# Designing a minibinder against Candida albicans SSK1

A tryptophan, the bulkiest residue at the site, sits on one of the target's helices, and a neighboring helical stretch carries a run of arginines and lysine. The target is the response regulatory domain of SSK1, an oxidative stress response two-component system protein from Candida albicans.

Target sequence: SVLVVEDNAINQAILGAFLRKRKIHYQIAKNGQEAIDKWKKGGFHLVLMDIQLPVKSGIEATKEIRHLEKLNRIGVFHENEIGKNVIINEEDRLTSNTFRSPVIIVALTASSNSSVDKTNALTAGCNDYLTKPVNLVWLQNKITEWG

Starting binder, 64 residues: SSSDERFRREIREQLRELIRQLKEARRQGSGRSRDVREIIRDLRDIAREFFGEDSDEIIELLNQ

Predicted complex (target, then binder):
């Protein structure tokens, strides 16, 4: 399943239509907090994360998802990164069996000319990026690459 | 309502921009020809989904 994090109804509609034509199951989150809440339920292997979100940005949501993955020991990590004997709060615990590897996060950036946005997305933990309006050839390539 | 008309106008403008990007990719040989053909078909279907019989303008842009 794919989680689309986008507050713009136009982008939601077009991305949704494209994913439906590919017969890809997806859900929409309208802000960073909703993205985290839905992602926590499990079942997503790919997140398309608009980093230009109001309130809780895509950068902040990405960092929180990566932090939660680290706390729950999803993927490879060093003990020095989270400390030994860390006690996980109940709200931070991931219980679904679908969390076998870190989720792939592809950032959706507002401008092709903004190297700062690309650097911030990758530093926050995104695996890749696409510029908006989303180039469908590039989107298809990324779905194939990460899907 | 007037918000529905604005929504449809904005979708049309976004589709025109996506078509422009697709034509540029096609001219430059970017991406696989199979992928470009699939995207053309998808854009036709998307235009019909949002505009029905009013999709002819968008479809003609795709054929150019």
């Amino acid at each position: 399943s794919v989680l689309v994090v986008e507050d713009n109804a136009i982008n939601q509609a077009i991305l949704g239509a494209f994913l439906r034509k590919r017969k890809i199951h997806y859900q929409i989150a309208k802000n960073g907090q909703e993205a985290i809440d839905k992602w926590k339920k499990g079942g997503f292997h790919l997140v398309l994360m608009d980093i230009q979100l109001p309130v809780k940005s895509g950068i902040e949501a990405t960092k929180e998802i990566r932090h939660l993955e680290k706390l729950n020991r999803i993927g490879v990590f060093h003990e020095n990164e989270i400390g030994k004997n860390v006690i996980i709060n109940e709200e931070d615990r991931l219980t679904s069996n679908t969390f076998r590897s870190p989720v792939i996060i592809v950032a959706l950036t507002a401008s092709s000319n903004s190297s700062v946005d690309k650097t911030n997305a990758l530093t926050a933990g995104c695996n890749d990026y696409l510029t908006k309006p989303v180039n469908l050839v590039w989107l298809q390539n990324k779905i194939t690459e990460w899907g | 309502s007037s918000s529905d008309e604005r929504f449809r106008r904005e979708i049309r403008e976004q589709l025109r921009e996506l078509i422009r990007q697709l034509k540029e990719a096609r001219r430059q040989g970017s991406g696989r020809s199979r992928d470009v053909r699939e995207i053309i078909r998808d854009l036709r279907d998307i235009a019909r989904e949002f505009f029905g019989e009013d999709s002819d303008e968008i479809i003609e842009l795709l054929n150019q």

All structures and binding effects here are computed rather than measured, and may be mistaken. Each variant makes substitutions in the binder and is compared with the baseline, the best design so far.

## I46S

Does I46S make the binder–target association less stable?

Result: Yes, association is predicted to become less stable. Serine replaces a hydrophobic side chain on the binder's second helix with a small polar one. Neither design has a reliable docked position, so contacts cannot explain the drop. The starting design remains the baseline.

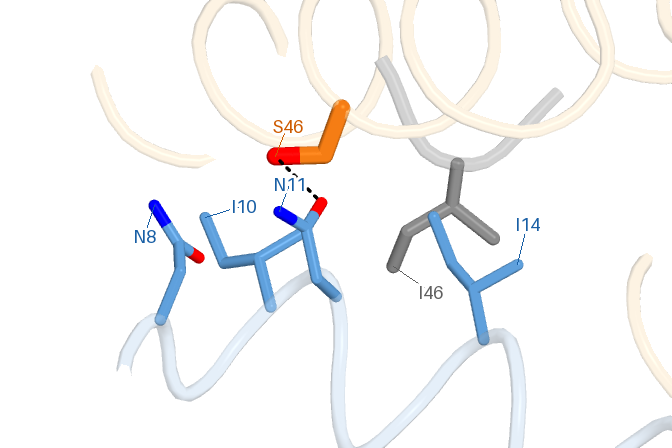
I46S near target Asn8, Ile10, Asn11 and Ile14, with the old binder overlaid on the new pose, the old side chain gray, the new one orange and target residues blue. The close-ups each come from a single predicted structure, whose polar contacts are dashed; the description keeps to bonds found in a majority of the models.

## E10Q and D45N

Are E10Q and D45N tolerated without loss of affinity?

Result: No, predicted affinity is lost. Each turns an acid into its neutral amide, on the first and second helices respectively. The binder's placement stays uncertain, leaving the cause unknown, and both are dropped.

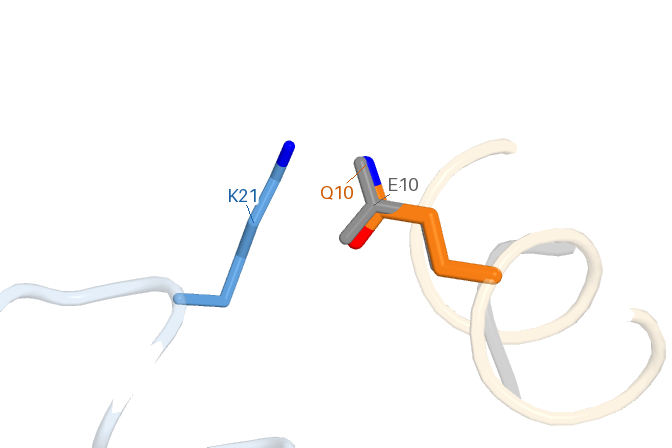
E10Q near target Lys21, with the old binder overlaid on the new pose.

## I39M

Is binding up, down or flat after I39M?

Result: Flat, in the prediction. Methionine keeps this second-helix position hydrophobic while adding length and flexibility. There is still no trustworthy pose to interpret, and Ile39 stays.

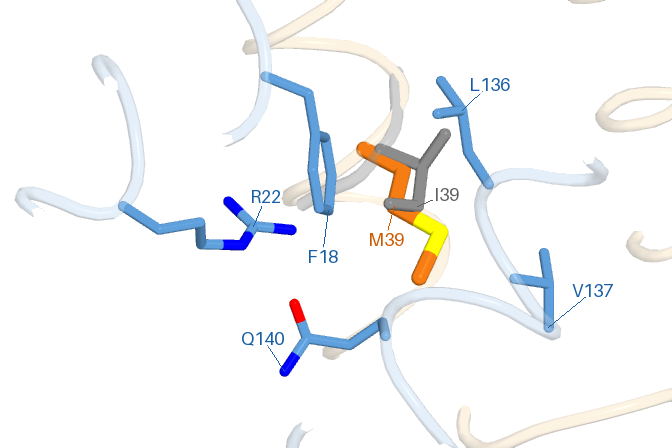
I39M beside target Phe18, Arg22, Leu136, Val137 and Gln140.

## I11L and L18H

Do I11L and L18H give the target a stronger partner than the baseline?

Result: Yes, a stronger predicted partner, and the model now places the binder with confidence. On the first helix, Leu11 rests against target Ile10 and Ile14. His18 lies against target Ile14, Pro133, Val134 and Leu136, and hydrogen-bonds to the backbone of Val134.

Histidine offers a flat ring for packing and nitrogens for hydrogen bonding, which leucine lacks. That may help fix the binder against the target's loop, although the gain belongs to the pair. Both enter the baseline.

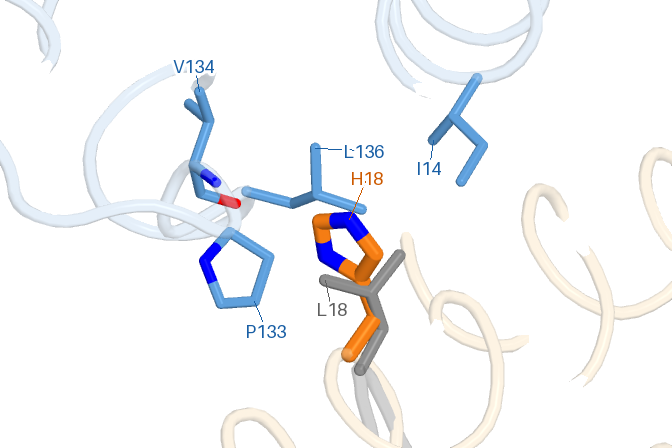
L18H beside target Ile14, Pro133, Val134 and Leu136.

## I39V

Does I39V help or hurt?

Result: It helps predicted binding. Ile39 touches target Phe18, Leu136 and Val137, while the shorter valine keeps only Leu136 and Val137. Elsewhere, binder Val36 reaches target Val137, and binder Gln14 gains packing with target Ile14 and a hydrogen bond to Asn11. Trimming one carbon may let the helices settle more closely. Val39 is carried forward.

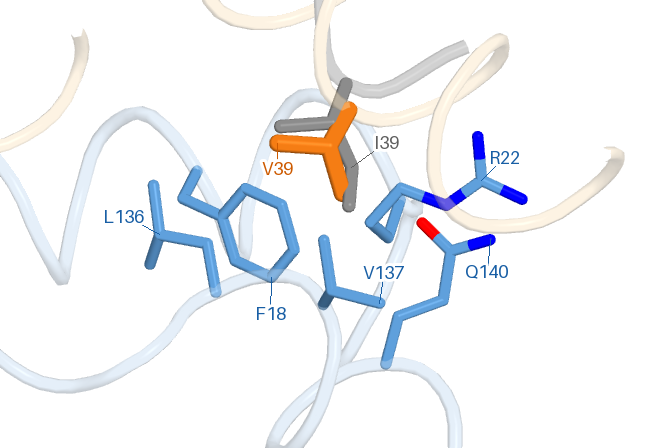
I39V among target Phe18, Arg22, Leu136, Val137 and Gln140.

## E17V and A25M

Do E17V and A25M make the association less stable?

Result: No, the modelled association becomes more stable. On the first helix, Val17 meets target Pro133 as the glutamate does, but without bringing a charge to that nonpolar ring. Ala25 has no lasting contact, whereas the longer Met25 reaches target Val137 and Trp138.

The better hydrophobic coverage plausibly outweighs several losses: binder Gln14's hydrogen bond to target Asn11, binder His18's contact with Pro133, and binder Val36's with Val137. Neither substitution is tested alone, and both are kept.

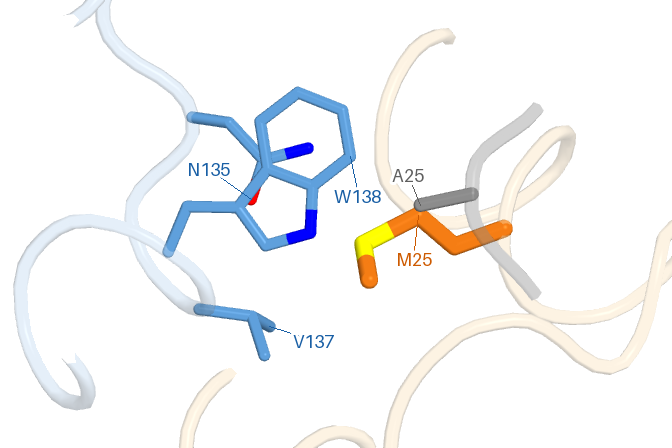
A25M beside target Asn135, Val137 and Trp138.

## E24R

Is E24R tolerated without loss of affinity?

Result: Yes, with predicted affinity essentially unchanged. Neither side chain at this first-helix position holds a contact with the target, which probably explains why reversing the charge matters so little. Glu24 stays.

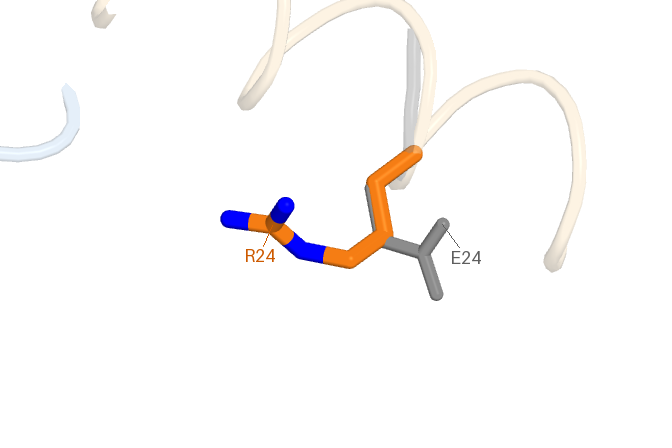
E24R, with no target residue near enough to draw.

## Q14E

Is binding up, down or flat after Q14E?

Result: Computed binding is flat. Glutamine and glutamate have nearly the same shape, and both lie against target Ile10 and Ile14. The contact seems to depend on that shape more than on charge. The baseline keeps Gln14.

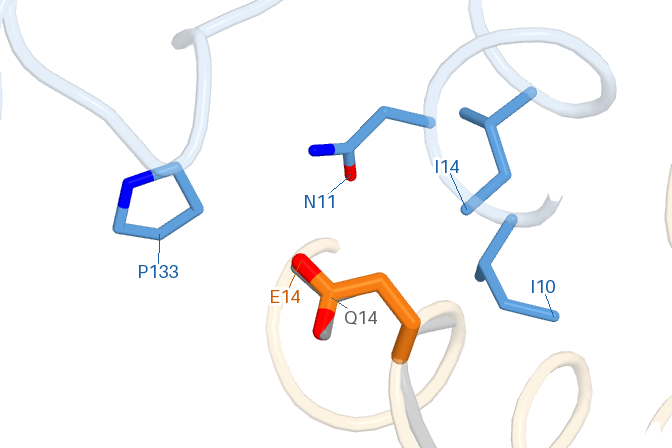
Q14E beside target Ile10, Asn11, Ile14 and Pro133.

## E10H

Does E10H give the target a stronger partner?

Result: No, an equivalent one by prediction. Histidine takes over the glutamate's contact with target Ile10, and binder Ile46 picks up target Lys21. Neither brings a clear benefit, so Glu10 remains.

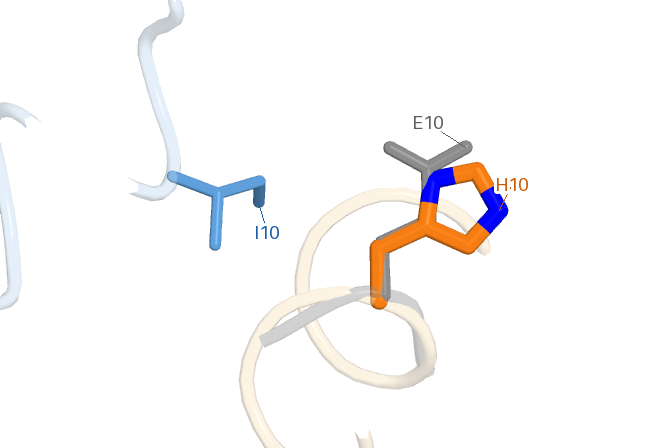
E10H beside target Ile10.

## E38V

Does E38V help or hurt?

Result: Neither, according to the prediction. Glu38, on the second helix, only grazes target Arg22, and valine does the same. The acid apparently contributes little in this pose, and the baseline is unchanged.

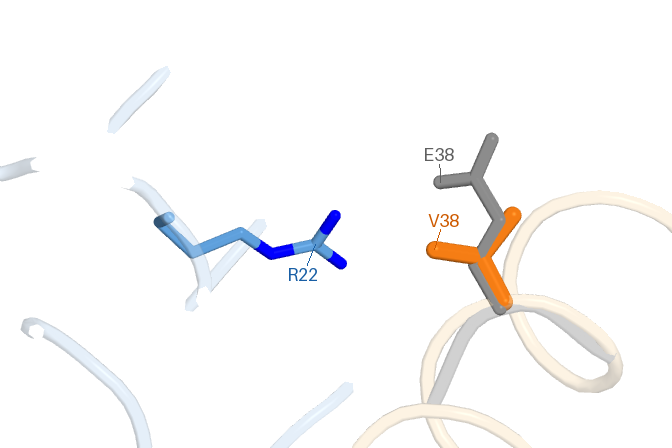
E38V near target Arg22.

## E38A

Does E38A make the association less stable?

Result: No, predicted stability is about the same. Alanine also just brushes target Arg22, while binder Ile46 gains contact with target Lys21. Together with the valine variant, this suggests that position 38 asks little of its side chain here. Glu38 is retained.

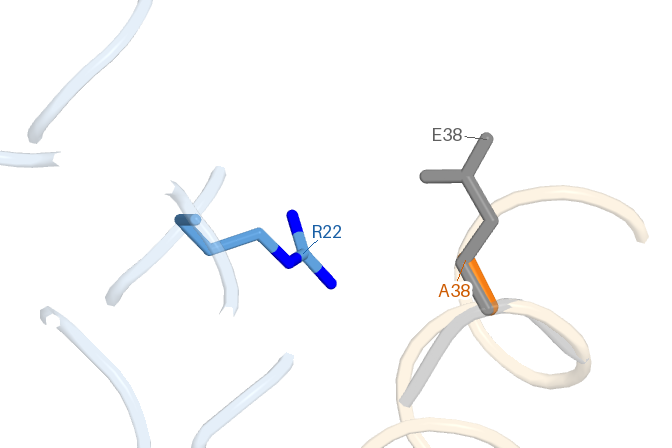
E38A near target Arg22.

## L22V, D35T and I58L

Are L22V, D35T and I58L tolerated without loss of affinity?

Result: Yes, and predicted affinity even improves. The clearest local change is on the second helix, where Asp35 skims target Val137 and Asn141 but Thr35 sits against Val137 and Gln140. An uncharged side chain with a methyl group plausibly suits the target's valine better. Binder Val22, like the leucine it replaces, hardly reaches Val137, and position 58 on the third helix has no stable target contact either way.

Binder Val36 regains target Val137, and binder Ile46 meets target Lys21. That lysine's salt bridge passes from binder Asp45 to Glu49, while binder Leu15 loses target Ile14. The credit cannot be divided, and all three substitutions join the baseline.

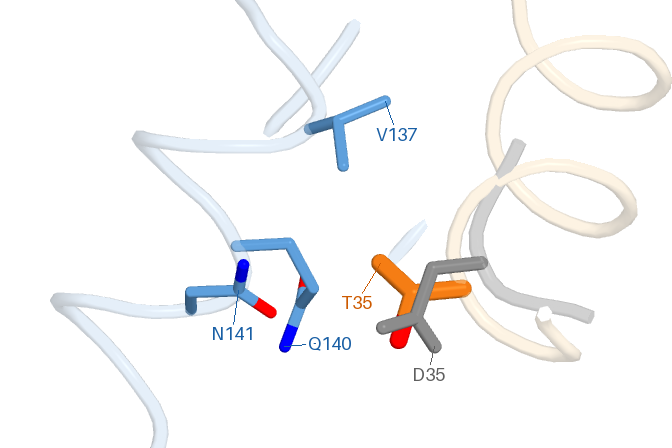
D35T beside target Val137, Gln140 and Asn141.

## S33P and L62I

Is binding up, down or flat after S33P and L62I?

Result: Flat, as modelled. Position 33 lies in a loop and position 62 on the third helix, and neither engages the target before or after. Binder His18 trades packing with target Leu136 for Val134, and binder Val22 moves against target Val137, with no evident net effect. Neither substitution is kept.

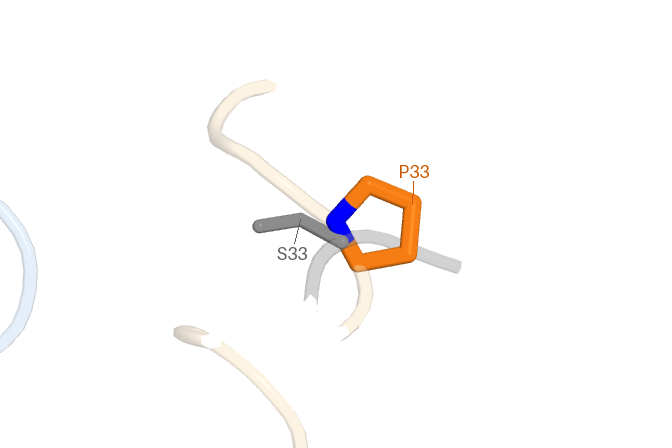
S33P, with no target residue within drawing range.

## V22W, M25H and D42M

Do V22W, M25H and D42M give the target a stronger partner?

Result: No, a much weaker predicted partner. Despite its size, Trp22 only skims target Val137, as the valine does. His25 keeps the methionine's contacts with target Val137 and Trp138, but is more polar. On the second helix, Asp42 lies against target Phe18 and Lys21 and forms a salt bridge with Arg22. Met42 touches the same residues but cannot pair with a charge. Binder Val36 also loses target Val137.

The missing salt bridge is a plausible cause, though the other substitutions may share the blame. All three are discarded.

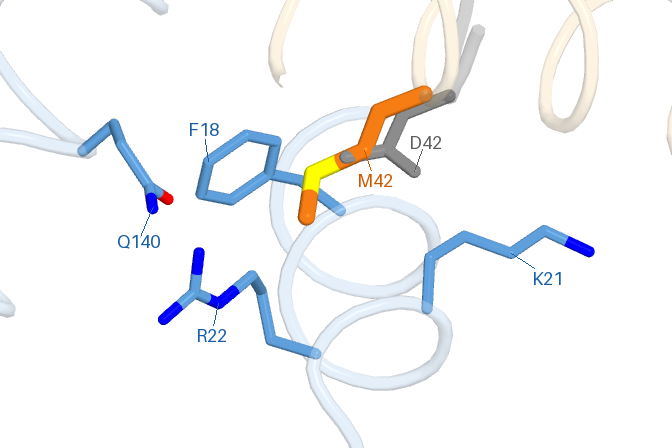
D42M beside target Phe18, Lys21, Arg22 and Gln140.

## V22I and D45T

Do V22I and D45T help or hurt?

Result: Neither, in the computed comparison. The extra carbon of Ile22 brings it against target Val137, and Thr45 touches target Lys21 just as the aspartate does. Asp45 has no salt bridge to lose in this baseline, which may make it easy to replace. Binder His18 exchanges target Leu136 for Pro133. The baseline stands.

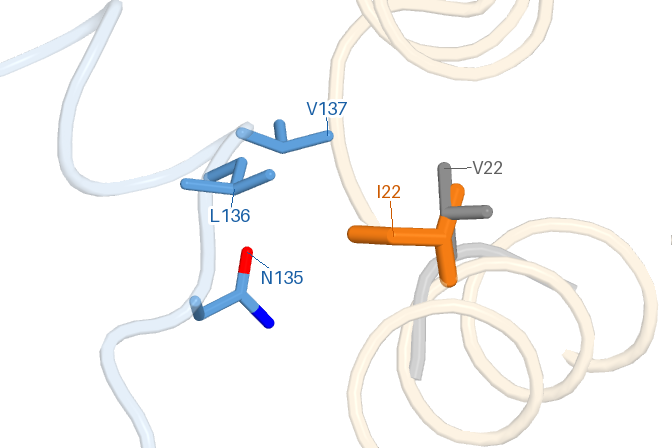
V22I beside target Asn135, Leu136 and Val137.

## H18F and D42W

Do H18F and D42W make the association less stable?

Result: Yes, it is predicted to become far less stable. Phenylalanine at binder position 18 keeps target Ile14 and Leu136 and adds Pro133, but cannot make the histidine's hydrogen bond to the Val134 backbone. Trp42 lies against target Phe18 and Arg22, giving up both the salt bridge and the contact with Lys21.

Larger nonpolar surfaces apparently fail to make up for these polar links. Both variants that replace Asp42 fall sharply, which points toward that acid, although neither isolates it. His18 and Asp42 stay.

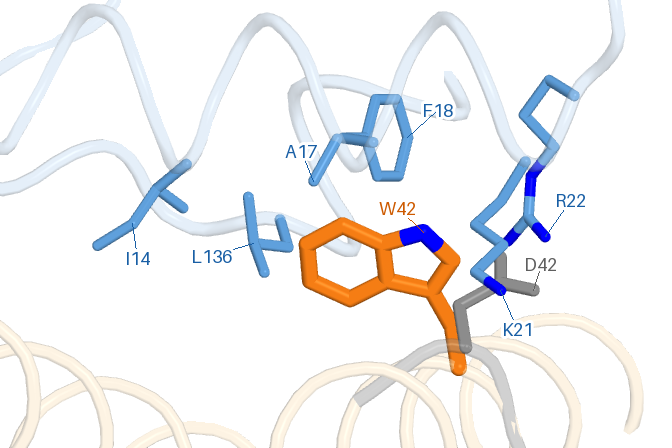
D42W among target Ile14, Ala17, Phe18, Lys21, Arg22 and Leu136.

## V39D

Is V39D tolerated without loss of affinity?

Result: No, predicted affinity falls. Aspartate keeps the valine's contacts with target Leu136 and Val137, and even adds a salt bridge to Arg22 and a hydrogen bond to the Val137 backbone. The contacts alone therefore do not explain the loss. A likely reason is that stripping water from a charge beside hydrophobic residues costs more than the new bonds return. Val39 remains.

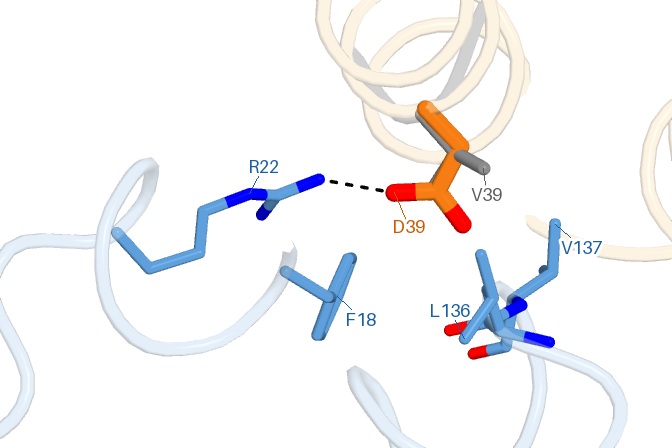
V39D among target Phe18, Arg22, Leu136 and Val137.

## D45W and E49W

Is binding up, down or flat after D45W and E49W?

Result: Predicted binding is flat. On the second helix, Trp45 extends the aspartate's contact with target Lys21 to Ala17 and Arg20. Trp49 lies against Arg20 but forfeits the glutamate's salt bridges to Arg20 and Lys21.

Binder Asp42 gains a salt bridge to Lys21, and binder Leu15 regains target Ile14. Against that, binder Ile46 loses Lys21, and binder Arg41 comes close to that lysine's like charge. Gains and losses may cancel, and neither tryptophan is kept.

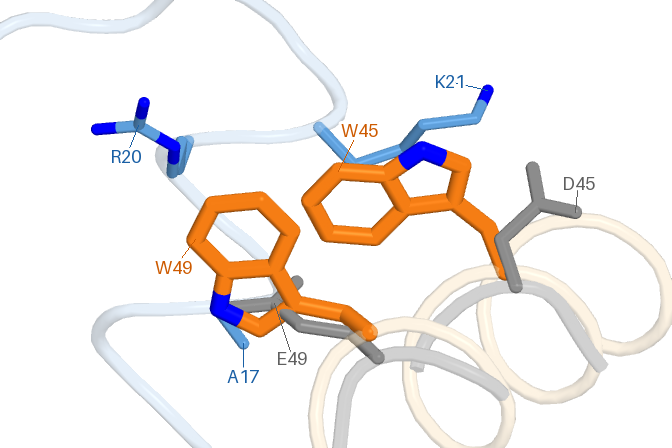
D45W and E49W beside target Ala17, Arg20 and Lys21.

## E10G and T35V

Do E10G and T35V give the target a stronger partner?

Result: No, the prediction gives an equivalent one. Gly10 loses most of the glutamate's contact with target Ile10. Binder Leu11 also leaves Ile10, while binder Leu15 gains target Ile14. Val35 matches threonine in shape and keeps target Val137 and Gln140, suggesting that the hydroxyl is dispensable. The baseline is unchanged.

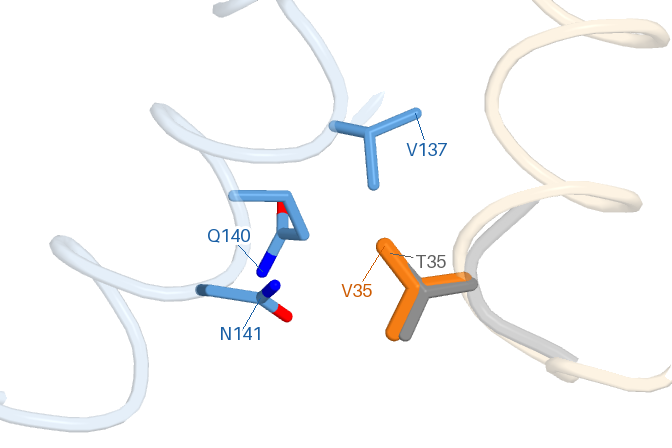
T35V beside target Val137, Gln140 and Asn141.

## What the target wants from a binder

The best design overall carries I11L, E17V, L18H, L22V, A25M, D35T, I39V and I58L. It is predicted to bind far better than the start, with a confidently modelled interface.

Final sequence: SSSDERFRRELREQLRVHIRQVKEMRRQGSGRSRTVREVIRDLRDIAREFFGEDSDELIELLNQ

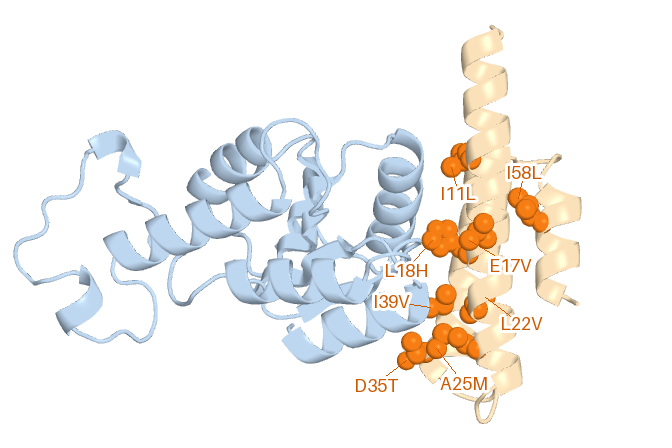
The final complex, with the target pale blue, the binder pale orange and side chains that differ from the start as orange spheres.

The predictions favor hydrophobic coverage from the binder's first two helices. Binder Phe7, Leu11 and Gln14 cover the area around target Ile10 and Ile14, and binder Ile46 and Phe50 flank target Ala17. Binder Val17 meets target Pro133, while the long, nonpolar Met25 reaches Val137 and Trp138. Around target Leu136 and Val137, where binder Val36 and Leu43 also sit, the preference is for compact, uncharged side chains: valine at binder position 39, and threonine or valine at 35.

The favored designs also keep specific polar links. Binder His18 and Gln21 hydrogen-bond to the target's loop backbone at Val134 and Pro133 respectively, and binder Asp42 pairs with target Arg22. Binder Glu38 and Glu49 form salt bridges with the same basic stretch in the final model, but appear more replaceable, as do the residues at binder positions 10, 24 and 45.

The predictions argue against a charge at binder position 39, and against combinations that trade His18 or Asp42 for large nonpolar residues. Serine at binder position 46 and the E10Q and D45N pair also fare worse, though only in a design with no reliable pose. Extra contacts do not ensure better predicted binding unless the side chain's chemistry suits its surroundings.